The target is a bacterial GIY-YIG domain-containing protein, possibly shown here as just one domain. The binder is a nanobody, numbered sequentially along its chain rather than by an antibody scheme.

Target sequence: MARWFCYLLECADGSLYTGITPALERRVRRHNDGSASKYTRARRPVRLVWAEPWPDRASASRREWHVKRLPRVAKRTLALRGAETR

Starting nanobody: QVQLVESGGGLVQPGGSLRLSCAASGFTLSDYHMGWFRQDPGKEREFVAALSSSGRNTAYADSVKGRFTISRDNAKNTLYLQMNNPKPEDTAVYYCARFMVNTRYYDSGLVDYWGQGTQVTVSS

The site spans the target's Arg3 and Phe5, the helical residues Leu24 and Glu25, a strand from Leu48 to Pro53, and the C-terminal stretch from Arg81 to Arg86. All structures and binding effects described here are computed, not measured. Each mutant is built on and compared with the baseline, the best design so far.

If S52G+N57R+D112Q were made, would you expect a stronger or weaker binder?

Prediction: Stronger, and this mutant becomes the baseline. In CDR2, Asn57 only grazes the target's Thr85, whereas the longer Arg57 packs against Thr85 and Arg86 and hydrogen-bonds to the backbone at Glu84 and Arg86. Gly52 brushes the same tail, and the binder's Ser54 gains packing and a hydrogen bond at Arg86. In CDR3, Gln112 rests against the target's Glu25, which Asp112 hardly reaches, plausibly because like charges no longer repel. No single replacement can take the credit.

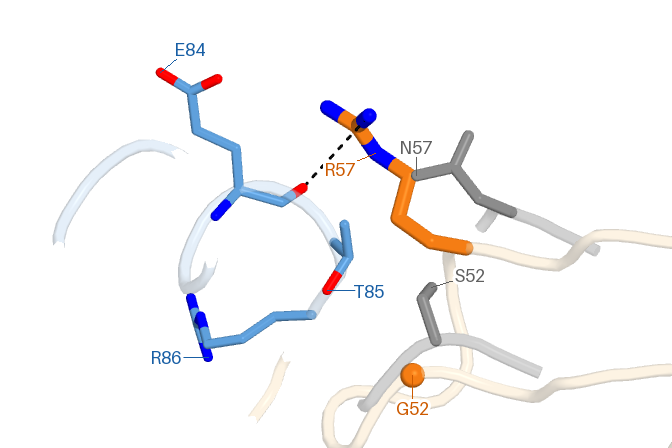
N57R and S52G beside target Glu84, Thr85 and Arg86, with old side chains gray, new ones orange and target residues blue. In every panel, a dashed line is a polar contact in that particular model; the text counts only contacts that most of the models share.

Should Y105F be expected to gain binding?

Prediction: No, binding is about neutral, so Tyr105 stays. This CDR3 ring lies against the target's Glu52 and Pro53 and hydrogen-bonds to Glu52. Phenylalanine keeps the packing without the bond, suggesting that the hydroxyl adds little.

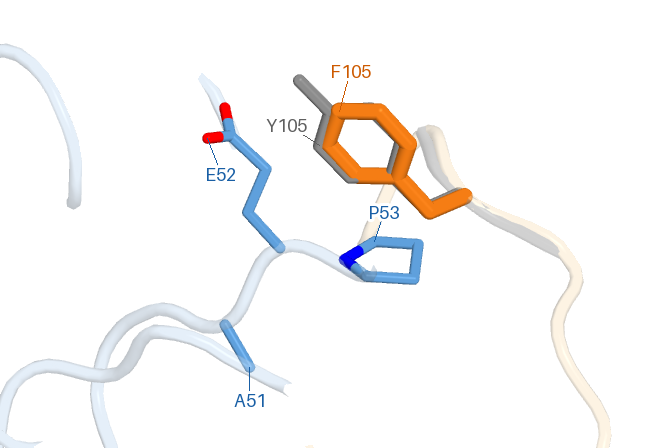
Y105F beside target Ala51, Glu52 and Pro53.

Is the M100L mutant predicted to lose affinity for the target?

Prediction: Yes, affinity falls. In CDR3, Met100 spans the target's Leu24, Glu25 and Leu48, but leucine misses Leu48. The binder's Arg57 also loses its backbone bond to Arg86. Methionine's long, flexible chain probably fits this patch better, and it is retained.

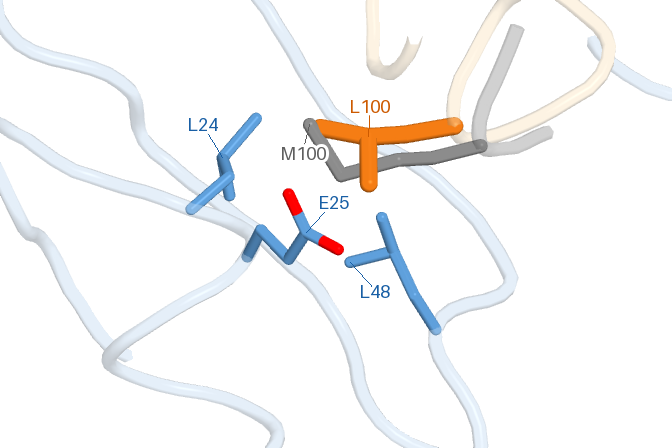
M100L beside target Leu24, Glu25 and Leu48.

Will R56E let the modelled binder engage the target more strongly?

Prediction: No, about as strongly, and the baseline stands. An acid might seem suited to the target's Arg86, but Arg56 in CDR2 only skims it and Glu56 makes no lasting contact. The binder's Arg57 loses its backbone bond to Arg86 at no evident cost.

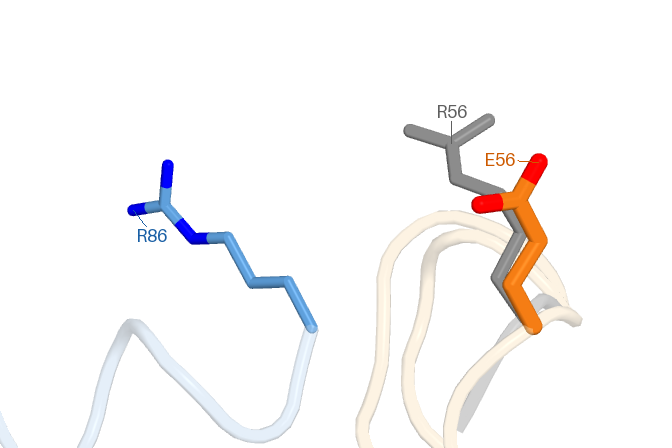
R56E beside target Arg86.

For predicted binding, is S108K an upgrade or a downgrade?

Prediction: A downgrade, so Ser108 remains. This CDR3 serine lightly touches the target's Arg3, while lysine finds no stable partner. The binder's framework Glu44 loses its salt bridge to Arg3, and its Ser54 lets go of Arg86, although its Asn102 and Thr103 gain backbone bonds to Ala83 and Ala51. A positive charge near Arg3 may be unwelcome.

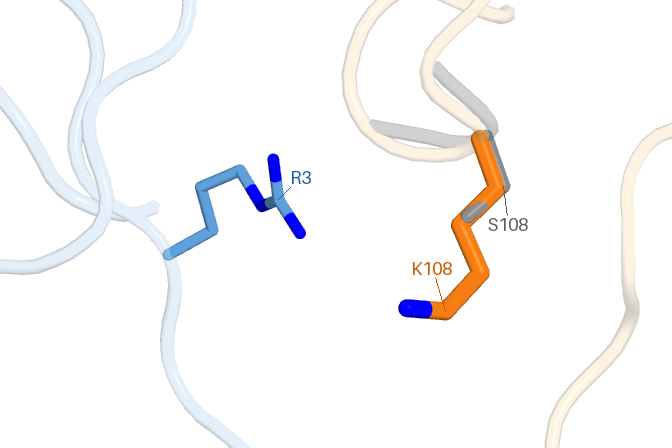
S108K beside target Arg3.

Does S53A leave predicted binding intact?

Prediction: No, it impairs binding and is dropped. Ser53 in CDR2 makes only glancing contact with the target's Arg86, and alanine makes none that persists. The binder's Ser54 and Arg57 both lose their hydrogen bonds to Arg86, while its Asn102 gains packing on Ala83. The serine hydroxyl may help position the loop.

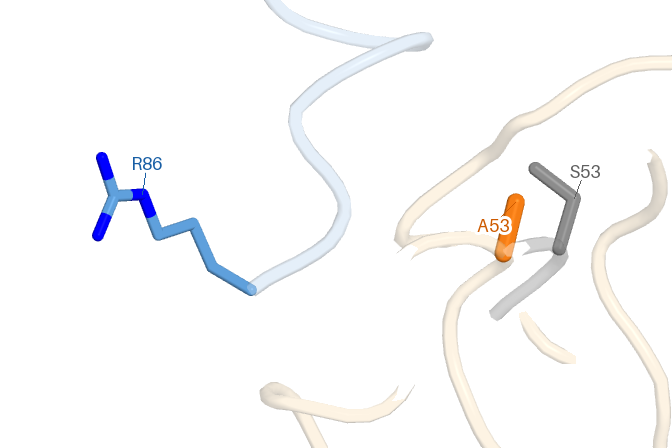
S53A beside target Arg86.

Would you expect T103Q to give a stronger or weaker binder?

Prediction: Weaker, so Thr103 is kept. This CDR3 residue's backbone hydrogen-bonds to the target's Thr85. Glutamine instead reaches Trp50, Ala51 and Gly82, bonding to the Ala51 backbone, and the binder's His33, Ser54 and Arg57 make new contacts with Glu84. However, its Ser54 releases Arg86 and its Glu44 releases Arg3. The larger side chain seems to shift the interface into a less favorable arrangement.

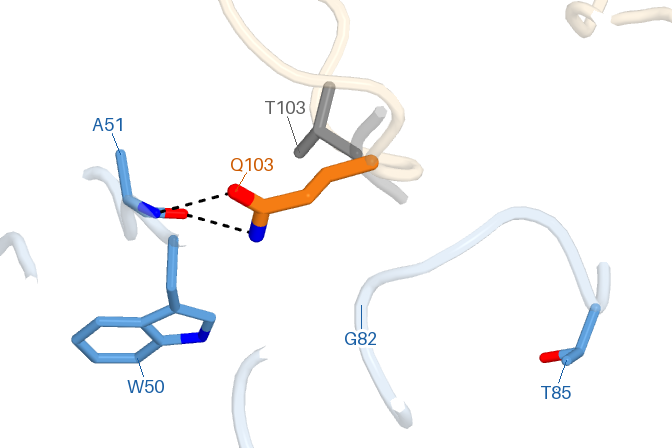
T103Q beside target Trp50, Ala51, Gly82 and Thr85.

Should D107Y be considered a likely gain-of-binding mutant?

Prediction: No, it loses a great deal of binding and is set aside. Asp107 in CDR3 forms a salt bridge with the target's Arg3 and packs against Arg3, Phe5 and Pro53. Tyrosine keeps only Pro53. The binder's Leu110 also leaves Leu24, and its Arg57 loses the backbone bond to Arg86. A compact acid here probably anchors the loop.

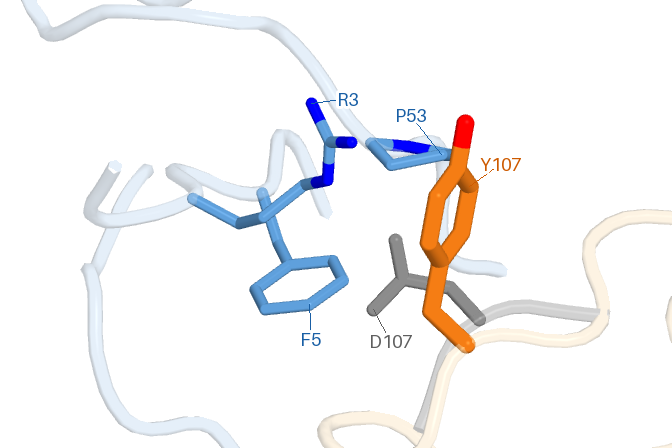
D107Y beside target Arg3, Phe5 and Pro53.

Does the R57K mutant lose computed affinity?

Prediction: No, affinity is roughly preserved, and Arg57 stays. Lysine still lies against the target's Thr85 and Arg86 but lacks arginine's hydrogen bonds to the tail. The binder's Ser54 stops packing on Arg86, while its His33 and Arg104 pick up Thr85 and Arg81, respectively. A long side chain may matter more than those particular bonds.

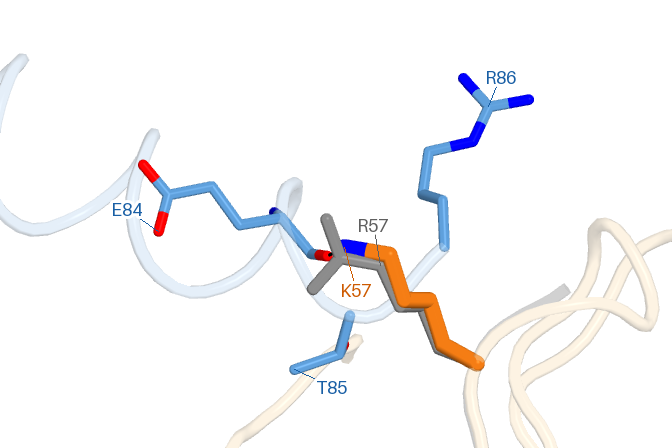
R57K beside target Glu84, Thr85 and Arg86.

Will N102H let the binder engage the target more strongly in the model?

Prediction: Yes, more strongly, and this is the new baseline. Asn102 in CDR3 only brushes the target's Gly82, Ala83, Thr85 and Arg86, whereas histidine settles against Arg86. The binder's His33 in CDR1 gains Thr85, although its Ser54 loses packing on Arg86 and its Arg57 loses the backbone bond there. The flat, polar ring plausibly gives the arginine a better surface to rest on.

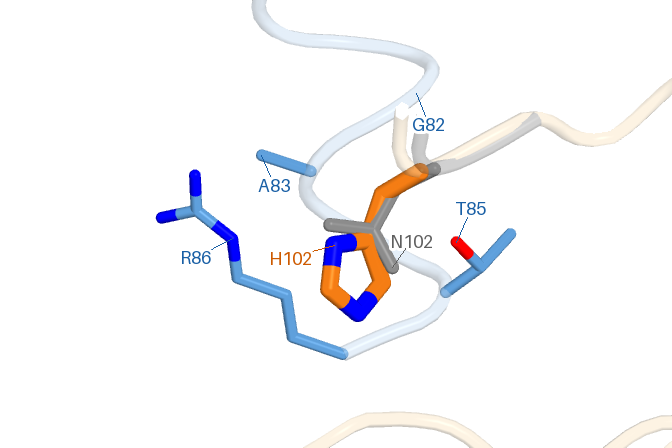
N102H beside target Gly82, Ala83, Thr85 and Arg86.

Is M100Q+R104N+Y105I an upgrade or a downgrade for predicted binding?

Prediction: A large downgrade, and the baseline is unchanged. No reliable bound arrangement emerges, so new contacts cannot be described. The replacements remove Met100 from the target's Leu24, Glu25 and Leu48, Arg104 from beside Thr85 and the like-charged Arg81, and the Tyr105 ring from Glu52 and Pro53. Lost packing is a plausible cause, but the three effects cannot be separated.

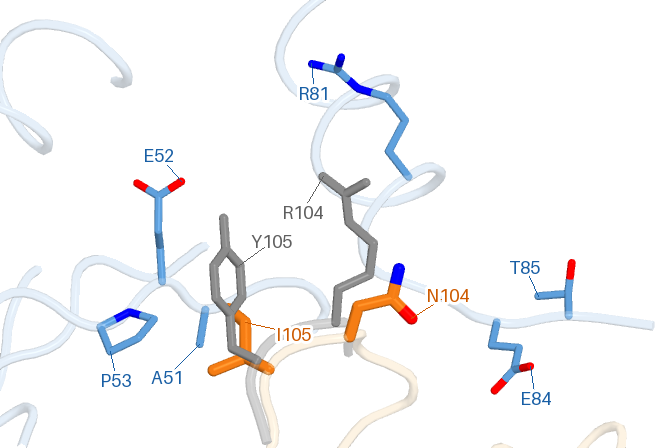
Y105I and R104N beside target Ala51, Glu52, Pro53, Arg81, Glu84 and Thr85.

Is R104Y+S108G+L110Y expected to leave binding intact?

Prediction: No, it severely impairs binding and is not kept. The model cannot place this mutant with confidence. In the baseline's CDR3, Arg104 sits near the target's Arg81, Ser108 skims Arg3, and Leu110 nestles against Phe5 and Leu24. Tyrosine might crowd that hydrophobic patch and glycine might loosen the loop, but neither is tested alone.

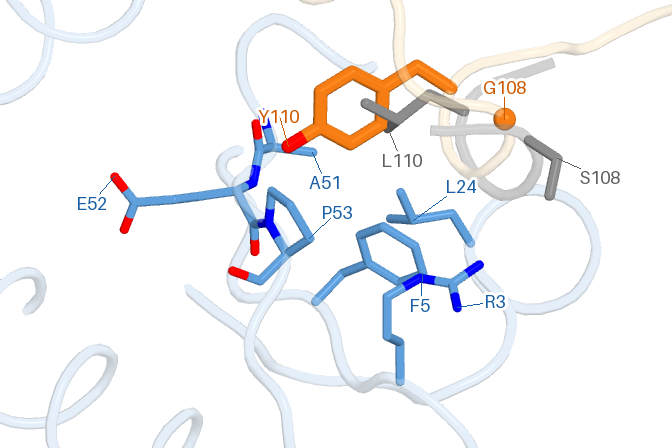
L110Y and S108G, overlaid on the baseline's pose, with target Arg3, Phe5, Leu24 and Ala51 to Pro53.

If V101I were made, would you predict a stronger or weaker binder?

Prediction: Stronger, and the mutant becomes the baseline. Val101 in CDR3 contacts the target's Leu48 and Val49, while isoleucine contacts Leu48 and Trp50. It keeps valine's branched shape and adds one carbon, which probably fills this hydrophobic stretch of strand more fully.

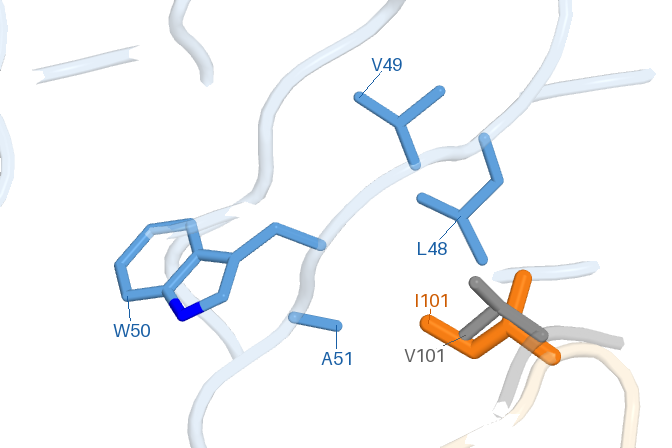
V101I beside target Leu48, Val49, Trp50 and Ala51.

Should H102L be expected to gain binding?

Prediction: No, binding drops sharply, so His102 stays. Leucine gives up histidine's packing on the target's Arg86 and merely grazes Gly82 and Thr85. Since asparagine also fares worse than histidine, the ring itself seems to matter, beyond bulk or polarity alone.

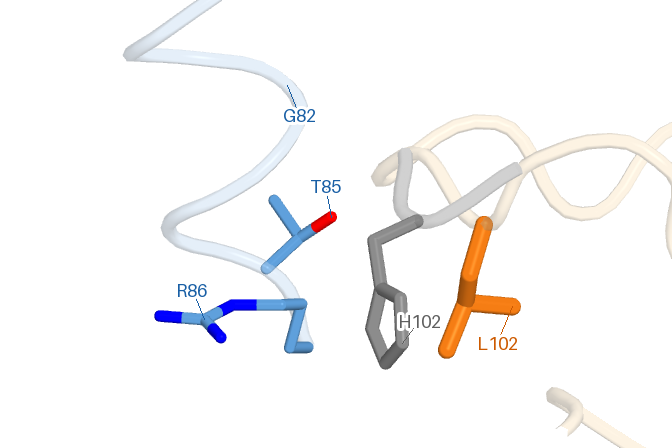
H102L beside target Gly82, Thr85 and Arg86.

Is the T103R mutant predicted to lose affinity?

Prediction: Yes, it loses much of its affinity, and Thr103 remains. Threonine's backbone bonds to the target's Thr85, but with arginine no trustworthy complex is found. Together with T103Q, this suggests that long side chains suit the position poorly. Positive charge near the target's basic C-terminal region may add to the cost.

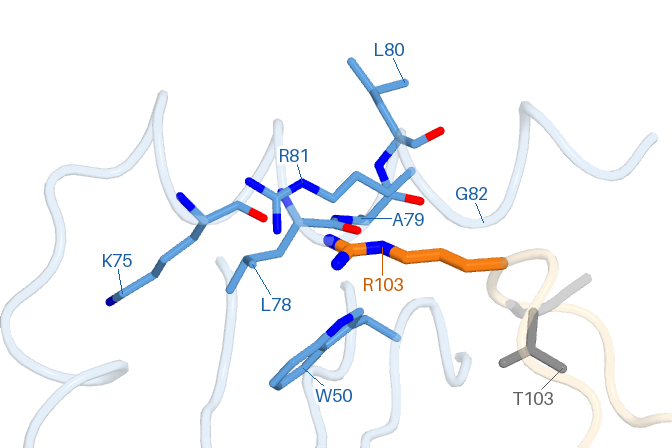
T103R, overlaid on the baseline's pose, with target Trp50, Lys75 and Leu78 to Gly82.

Will R57T+M100V+H102N let the modelled binder engage the target more strongly?

Prediction: No, far less strongly, and the baseline holds. Thr57 trades the target's Thr85 and Arg86 for packing and a hydrogen bond at Glu84. Val100 keeps Leu48 but misses Leu24 and Glu25, and Asn102 touches Ala83 instead of Arg86. The binder's His33 and Thr103 also lose Thr85. All three side chains are smaller and probably fall short of their former partners, though each one's share is unknown.

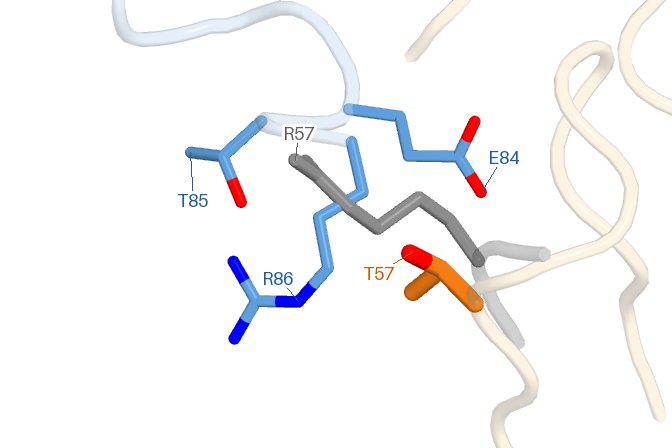
R57T beside target Glu84, Thr85 and Arg86.

For predicted binding, is R104G+Y105R+D107S an upgrade or a downgrade?

Prediction: A steep downgrade, with no dependable binding position, so it is discarded. Glycine removes a like charge near the target's Arg81, but the mutant also gives up the ring on Glu52 and Pro53 and the acid paired with Arg3. Losing that acid fits the D107Y result, although it is not isolated here.

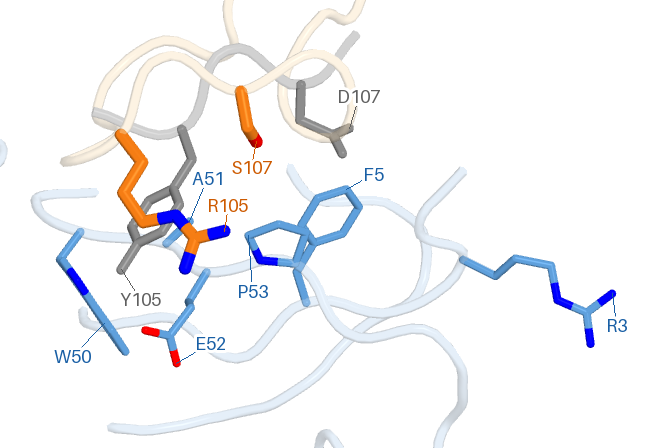
Y105R and D107S beside target Arg3, Phe5 and Trp50 to Pro53.

The best design overall carries S52G+N57R+V101I+N102H+D112Q. It is predicted to bind far better than the starting nanobody, with a confidently modelled interface.

Final nanobody: QVQLVESGGGLVQPGGSLRLSCAASGFTLSDYHMGWFRQDPGKEREFVAALGSSGRRTAYADSVKGRFTISRDNAKNTLYLQMNNPKPEDTAVYYCARFMIHTRYYDSGLVQYWGQGTQVTVSS

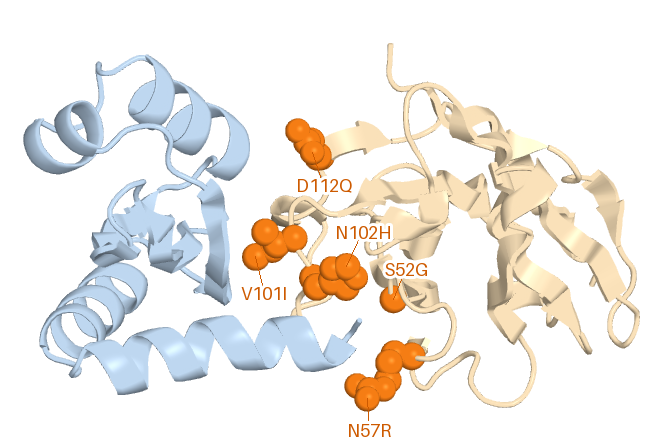
The final complex, with the target pale blue, the binder pale orange and side chains that differ from the start as orange spheres.

The predictions favor a binder whose CDR3 covers the target's hydrophobic surface: a long, flexible Met100 across Leu24, Glu25 and Leu48, a branched Ile101 on Leu48 and Trp50, and Leu110 on Phe5 and Leu24. Binder position 105 accepts either tyrosine or phenylalanine against Glu52 and Pro53. The target's Arg3 is best met by the binder's acidic Asp107 and Glu44, with a small, polar Ser108 hydrogen-bonding alongside. A neutral Gln112 appears to suit the target's Glu25, though it is never tested alone.

At the target's tail, Thr85 and Arg86, the predictions favor a histidine ring at binder position 102, a compact threonine at 103, arginine or lysine at 57, and serines retained at 53 and 54. They disfavor losing the acid at 107, shortening Met100, placing lysine at 108 or leucine at 102, and lengthening the side chain at 103, even when that creates new contacts.